# Editing a minibinder against a Methanosphaera exosome protein

The target is an exosome protein, or possibly one domain of it, from an unclassified Methanosphaera.

Target sequence: MIHNISYRTFVYSTEEEENVVKSLNYIFSEPSPVKTITEDHFGNKIFILSEKISKKRFTKDIVKFLNDNLSTEDKKIISDELSRRMDDKGNLFLRFDKQEAYDENLKLTYDGDAIHMRIKIASYPVSKKNATIVAKKIFNFLE

Starting binder sequence: GKSSKELFDELWEKAKFAENSENLVILPIFYEKDGKKRQLIIEVDNNPDDSLVFDENDDPVELEEDDEDDDGLTFDEKIKKLLRKAIKYIQ

Backbone model:
């Protein structure tokens, strides 16, 4: 069971917002991001696009998308790194390449300029251990 | 440099403009440490269990904990509390 899925991504002054939105539309079938306007270190305008998705229909669609579209290589990476990607609150953290998503490819990245995804796994009582057990039931590529 | 009060006042003003929903504020903080450009991203959720802080590598950061219960706080008070913790962390 999943409580919610959230995402955020930056739109830098050199990027077109509509291109970043296209990347979100690839991963999140009906995204409705909130836009935060702020400045970088040099005073350039930047945006943060973000959304917290709690409706079960949408979180199930995102889980199915991940199960269906992650490469074998990236599935192994997530499985091997699951302990590092899960926190004590049951948040699972994934990052996806913005340009690959624009090109309709789902690709994990370690780059800080990414589409950041947080999946809050429901476990009872709440713990990293219990959330890991639940995650293995939700995602077909975890053991 | 800026005093903690000056930094807090600046960040609180930015948080007020960044508040796009009644339940979530996301605020980046750009700073320098040891000649290196650094970043925190603060995600203040009205549900304190969902509040998170990340560094420039988008890795989770644990700020100094306190024993105070957040359940009686308004959303604005929760924002201010996390801002104070973030300022302490970057200084």
């Amino acid at each position: 069971m999943i409580h919610n899925i959230s995402y955020r991504t930056f739109v830098y002054s050199t990027e077109e917002e509509e291109n970043v939105v296209k990347s979100l539309n690839y991963i999140f079938s009906e995204p409705s991001p909130v836009k935060t306007i702020t400045e970088d270190h040099f005073g350039n305008k930047i945006f943060i696009l973000s959304e917290k998705i709690s409706k079960k229909r949408f979180t199930k669609d995102i889980v199915k998308f991940l199960n269906d579209n992650l490469s074998t290589e990236d599935k192994k990476i997530i499985s091997d790194e699951l302990s590092r990607r899960m926190d004590d609150k049951g948040n699972l953290f994934l990052r996806f390449d913005k340009q690959e998503a624009y090109d309709e490819n789902l690709k994990l990245t370690y780059d800080g300029d990414a589409i950041h995804m947080r999946i809050k796994i429901a476990s009872y009582p709440v713990s990293k251990k219990n959330a890991t057990i639940v995650a293995k039931k939700i995602f077909n590529f975890l053991e | 440099g800026k005093s903690s009060k000056e930094l807090f006042d600046e960040l609180w003003e930015k948080a007020k403009f960044a508040e796009n929903s009644e339940n979530l504020v996301i605020l980046p903080i750009f700073y320098e440490k040891d000649g290196k450009k650094r970043q925190l991203i603060i995600e203040v959720d009205n549900n304190p269990d969902d509040s998170l802080v990340f560094d420039e590598n988008d890795d989770p950061v644990e700020l100094e904990e306190d024993d105070e219960d957040d359940d009686g706080l308004t959303f604005d008070e929760k924002i201010k509390k996390l801002l104070r913790k973030a300022i302490k962390y970057i200084q």

All structures and binding outcomes here are computed, not measured.

## E32F + L52Q + D58P

My read on this candidate is a large predicted loss in affinity against the starting design, our first baseline. Binder Q52 gains a hydrogen bond to target D87 but loses leucine's contact with R118. In a binder loop, P58 meets target Y110, giving up aspartate's salt bridge to R8 and contacts with R95 and H116. F32 settles against target H41. The three effects cannot be separated, and the baseline stays.

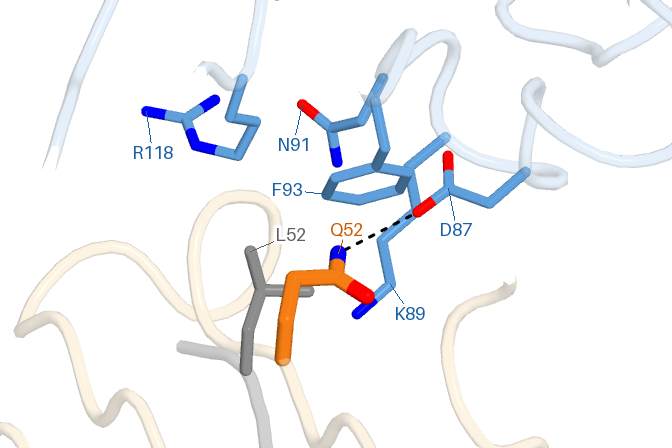
L52Q near target D87, F93 and R118, with the old side chain gray, the new one orange and target residues blue. These views use one predicted model apiece and draw its polar contacts as dashes; the discussion ignores those that don't recur across predictions.

## F30Y + I41N + L52I

The predicted change in binding is essentially none. On the binder's first strand, Y30 adds a hydrogen bond to the target's E39 backbone but leaves I46. On the second, N41 still lies against target R8 and F10, and on the third, I52 keeps F93 and R118. Largely preserved packing may explain the tie. No edit is kept.

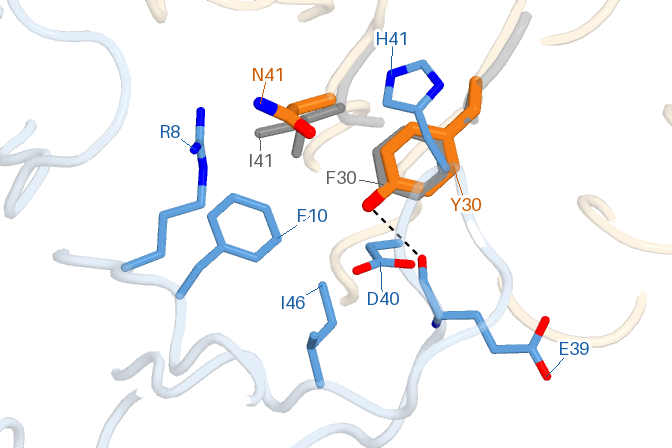
F30Y and I41N with target R8, F10, E39, H41 and I46.

## I26L + P48G + F54R

This variant looks like a much worse binder in the prediction, which cannot place it reliably on the target. In the baseline, binder I26 rests on target I48, P48 grazes K89, and F54 lies against F93 and H116. Arginine may suit that partly aromatic patch poorly, but without a pose this is conjecture. The baseline holds.

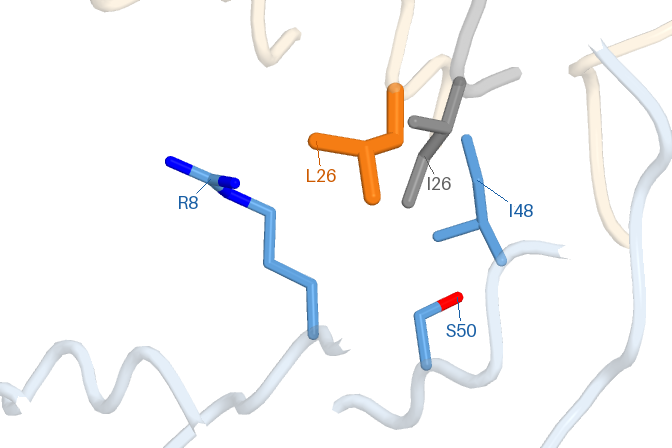
I26L beside target R8, I48 and S50.

## Y31L + I41V + P60M

I read these edits as a probable loss in computed affinity. The shorter binder V41 keeps target R8 but no longer reaches F10, which may contribute. M60 adds target D87 to its F93 contact, while L31 remains marginal at H41. Binder F54 also loses target H116. The candidate is dropped.

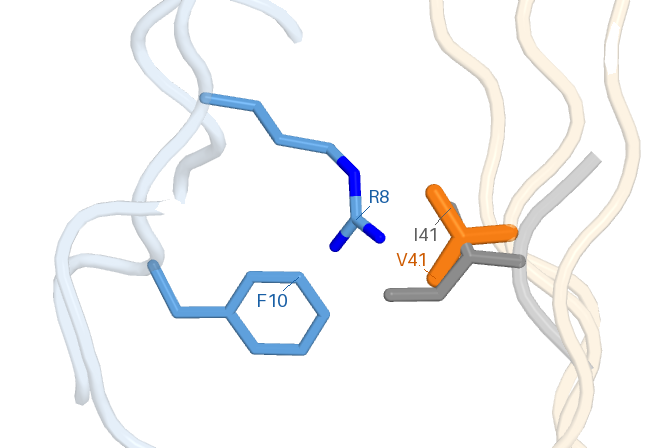
I41V next to target R8 and F10.

## E32L + D58Q

Predicted binding decreases. Binder L32 makes no lasting contact, where glutamate only brushed target H41. Q58 replaces the salt bridge to target R8 with a neutral hydrogen bond and forms a backbone hydrogen bond to R95. The lost charge pair is a possible cost, though two edits cannot establish that. Neither is kept.

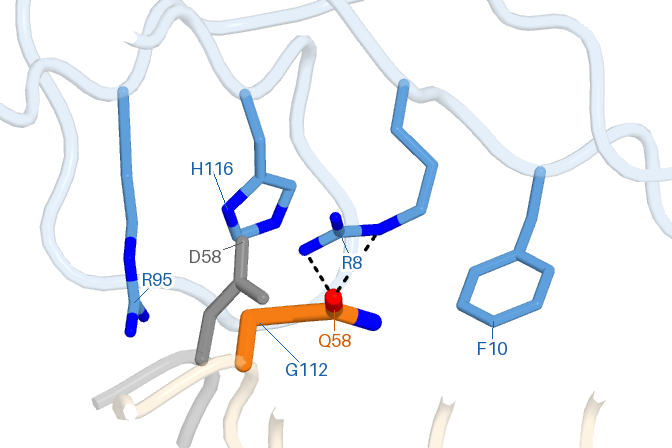
D58Q among target R8, R95, G112 and H116.

## L24N + D58G + P60V

This variant is predicted to bind far better than the baseline. Binder N24 skims target K52 and R118, where leucine had no steady partner. G58 only grazes target R8, R95 and H116, and V60 keeps proline's contact with F93. Elsewhere, binder N23 gains target V34 and a hydrogen bond to the K52 backbone, while binder R38 forms a backbone hydrogen bond to H41.

The aspartate's salt bridge is evidently dispensable in this combination. Adding glycine and removing proline may let the loop relax and the binder seat better, but no single edit can take the credit. All three enter the baseline.

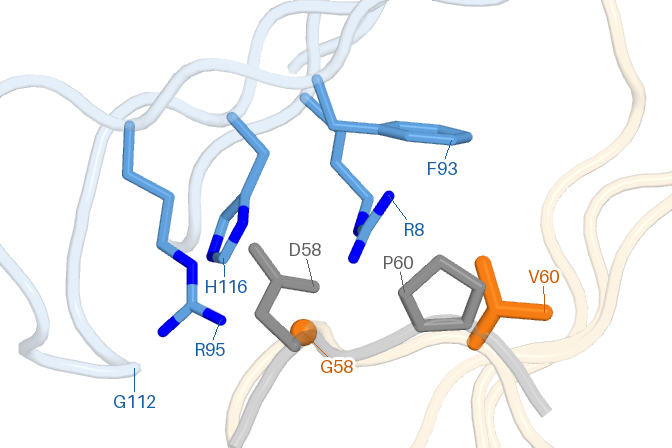
D58G and P60V with target R8, F93, R95 and H116.

## F17K + Q39L

My read here is a probable gain in modelled affinity. Binder L39, on the second strand, meets target F10 as glutamine did, and its hydrocarbon side chain plausibly suits the ring better. Position 17, in the binder's first helix, has no steady target contact before or after, so contacts cannot explain any contribution from lysine. Both edits join the baseline.

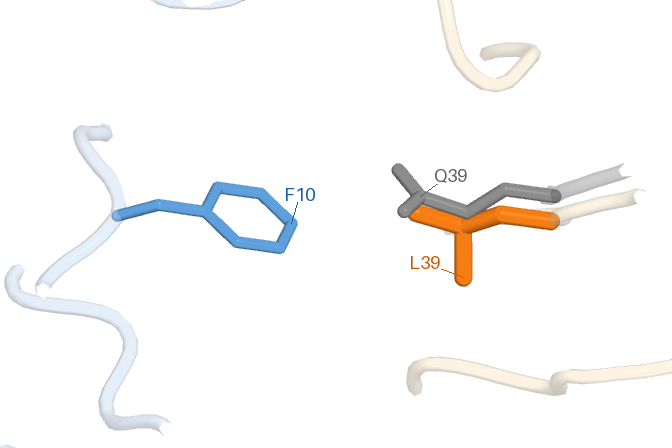
Q39L against target F10.

## E22L + E43Q + F54L

The computed change in binding is negligible. Binder Q43 forfeits glutamate's salt bridges to target R8 and R118. L54 only brushes R8, where phenylalanine lay against both R8 and F93, and position 22 stays peripheral near target K52. The contacts do not explain why these losses cost so little. The baseline is unchanged.

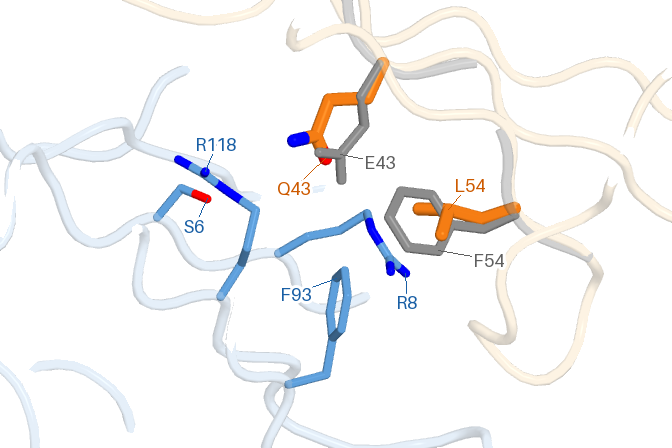
E43Q and F54L near target S6, R8, F93 and R118.

## N24W + D59E

The model makes this variant look like a worse binder. Binder W24 presses against target S6, K52 and R118, and E59 preserves the salt bridge to R95. However, binder D50 loses its packing against target K120. The bulky ring may displace its neighbors, so added contact need not help. Both edits are discarded.

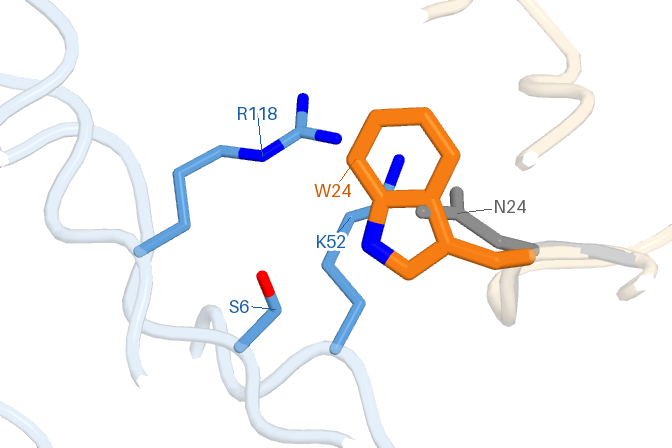
N24W beside target S6, K52 and R118.

## K37G + F54N + E56F

I expect a large loss in affinity, and no dependable pose emerges. Glycine removes the binder side chain that lay against target H41 and F42, and asparagine removes the ring that met R8 and F93. E56 had only skirted target G112. Stripping two separate patches may be too much. The baseline remains.

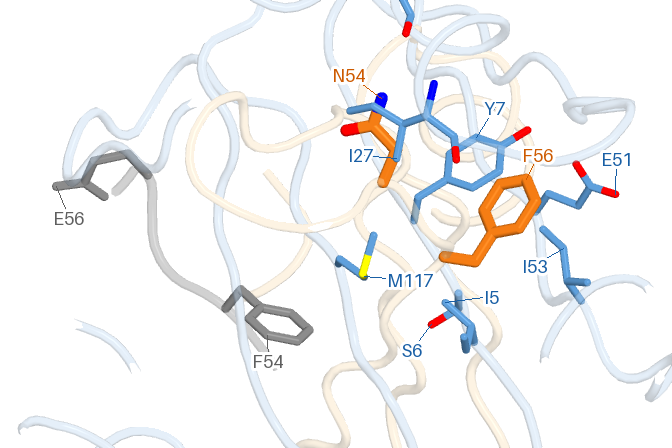
F54N and E56F laid onto the earlier design's pose, with target residues including Y7, I27, E51 and M117.

## I26N + Y31Q

Predicted binding falls sharply. Binder N26 hydrogen-bonds to target S50 but abandons I48, and Q31 loses tyrosine's faint contact with H41. Nearby, binder P28 slips off target I48 and F30 off D40 and H41. The first strand seems to need a nonpolar anchor at 26, although that edit is not tested alone. Neither carries forward.

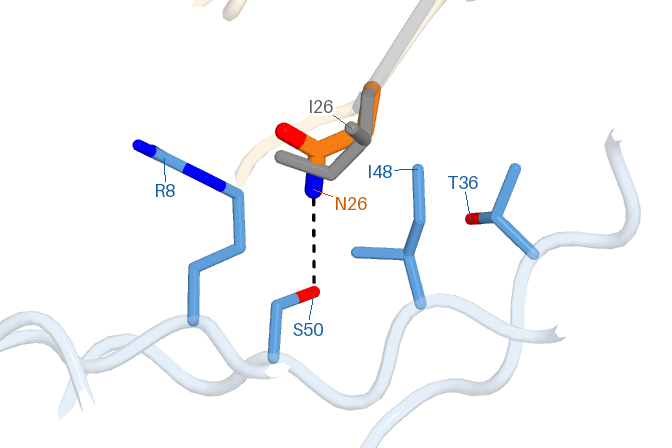
I26N with target T36, I48 and S50.

## D50Q + V60W

This variant looks like a far weaker binder in the model. Binder Q50 gains a hydrogen bond to target N91 but loses the salt bridge to K120. W60 still meets target F93, while distant binder residues P28, F30 and K37 lose I48, H41 and F42, respectively. Either the missing charge or the added bulk could shift the binder. The baseline stands.

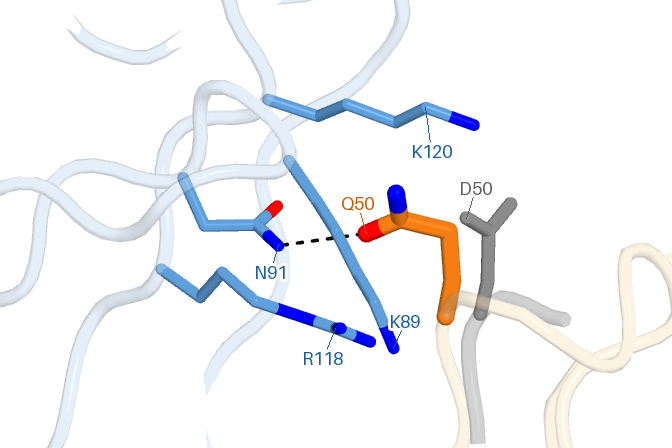
D50Q among target K89, N91, R118 and K120.

## D49F + F54Y

My read is a steep drop in predicted affinity. Binder Y54 preserves contact with target R8 and F93, but F49 loses the backbone hydrogen bond to K89 and finds no stable partner. Binder N23 also lets go of target V34 and K52. Since even leucine at 54 appeared in a tie, the disturbed loop at 49 is a plausible cause. The candidate is set aside.

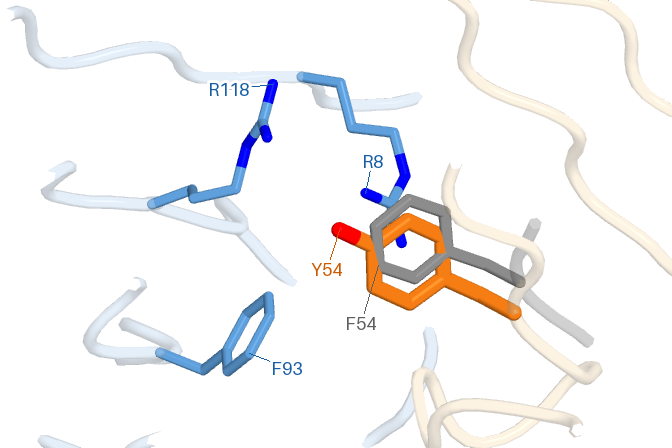
F54Y near target R8, F93 and R118.

## N23Y + K37E + D59Y

Computed binding goes down. Binder Y23 keeps target V34 but loses the hydrogen bond to the K52 backbone. E37 hydrogen-bonds to the target's H41 backbone but leaves F42, and Y59 trades the R95 salt bridge for a hydrogen bond and packing. Each edit surrenders something, and none is retained.

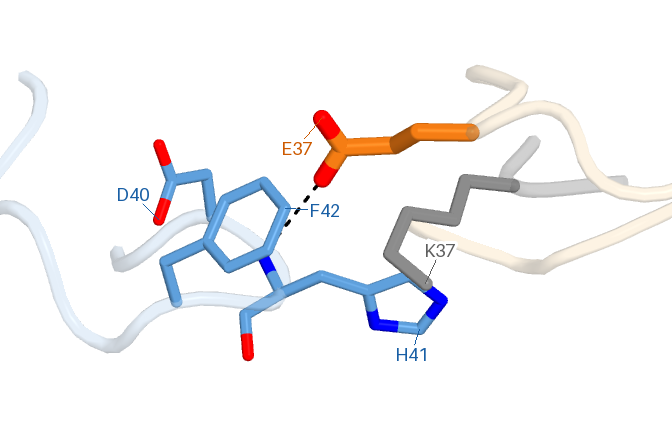
K37E beside target D40, H41 and F42.

## F30Y + R38E + V60K

This variant looks neither better nor worse in predicted binding. Binder Y30 again bonds to the target's E39 backbone. E38 loses the backbone hydrogen bond to target H41, while K60 keeps F93 and adds a salt bridge to D87. Gains and losses may cancel, and the baseline stays.

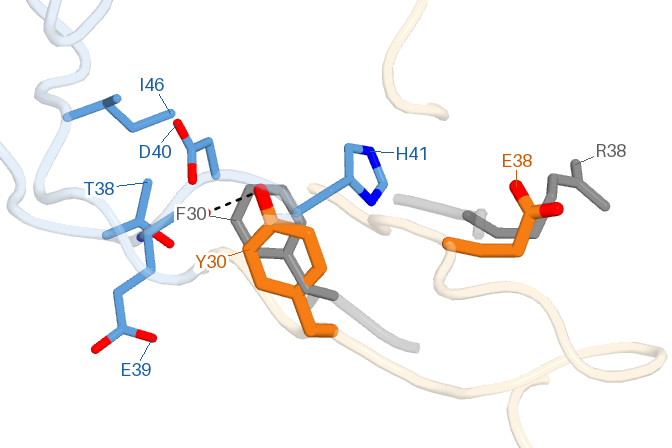
F30Y and R38E near target E39, D40, H41 and I46.

## F30L + E43D

I read this as a large predicted loss, with no trustworthy placement on the target. Baseline F30 spans target E39, D40, H41 and I46, while E43 pairs with R8 and R118. Tyrosine at 30 and glutamine at 43 both appeared in ties, so the missing ring or the shorter reach at 43 may be responsible. Neither edit is kept.

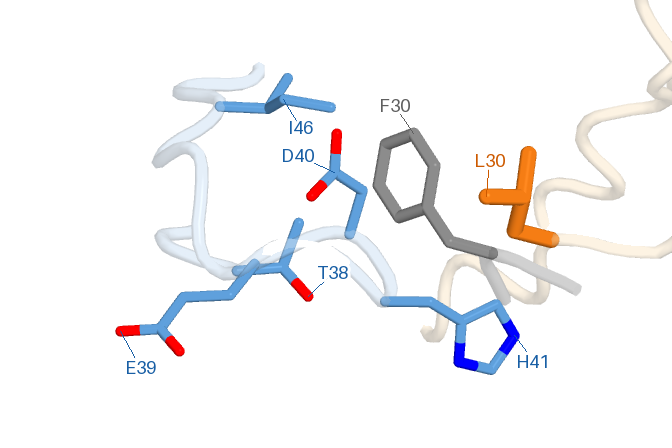
F30L with target E39, D40, H41 and I46.

## What this target wants from a binder

The best design carries F17K + L24N + Q39L + D58G + P60V. It has a confidently modelled interface and is predicted to bind far better than the start.

Final sequence: GKSSKELFDELWEKAKKAENSENNVILPIFYEKDGKKRLLIIEVDNNPDDSLVFDENGDVVELEEDDEDDDGLTFDEKIKKLLRKAIKYIQ

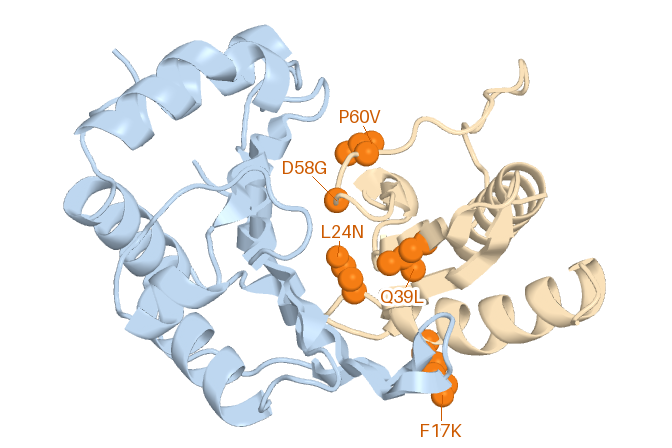
The final complex, with the target pale blue, the binder pale orange and changed side chains as orange spheres.

These preferences are inferred from combined edits. The predictions favor nonpolar packing along the binder's strands: I26 and P28 against target I48, an aromatic ring at 30 beside H41, L39 and I41 against F10, and L52 and F54 against F93. Binder positions 41, 52 and 54 tolerate some substitutions.

Around that core, they favor keeping binder acids near the target's basic residues, with D45 at K52, D50 at K120 and D59 at R95. Binder E43 pairs with target R8 and R118, though its charge appears dispensable. Binder N23, K37 and D49 also seem worth preserving, together with the combination of N24, G58 and V60.

The predictions argue against a polar residue at binder position 26, losing the ring at 30, and large aromatics at loop positions 23, 24, 49, 59 and 60. A new hydrogen bond is no assurance of better predicted binding when it displaces existing packing or a salt bridge.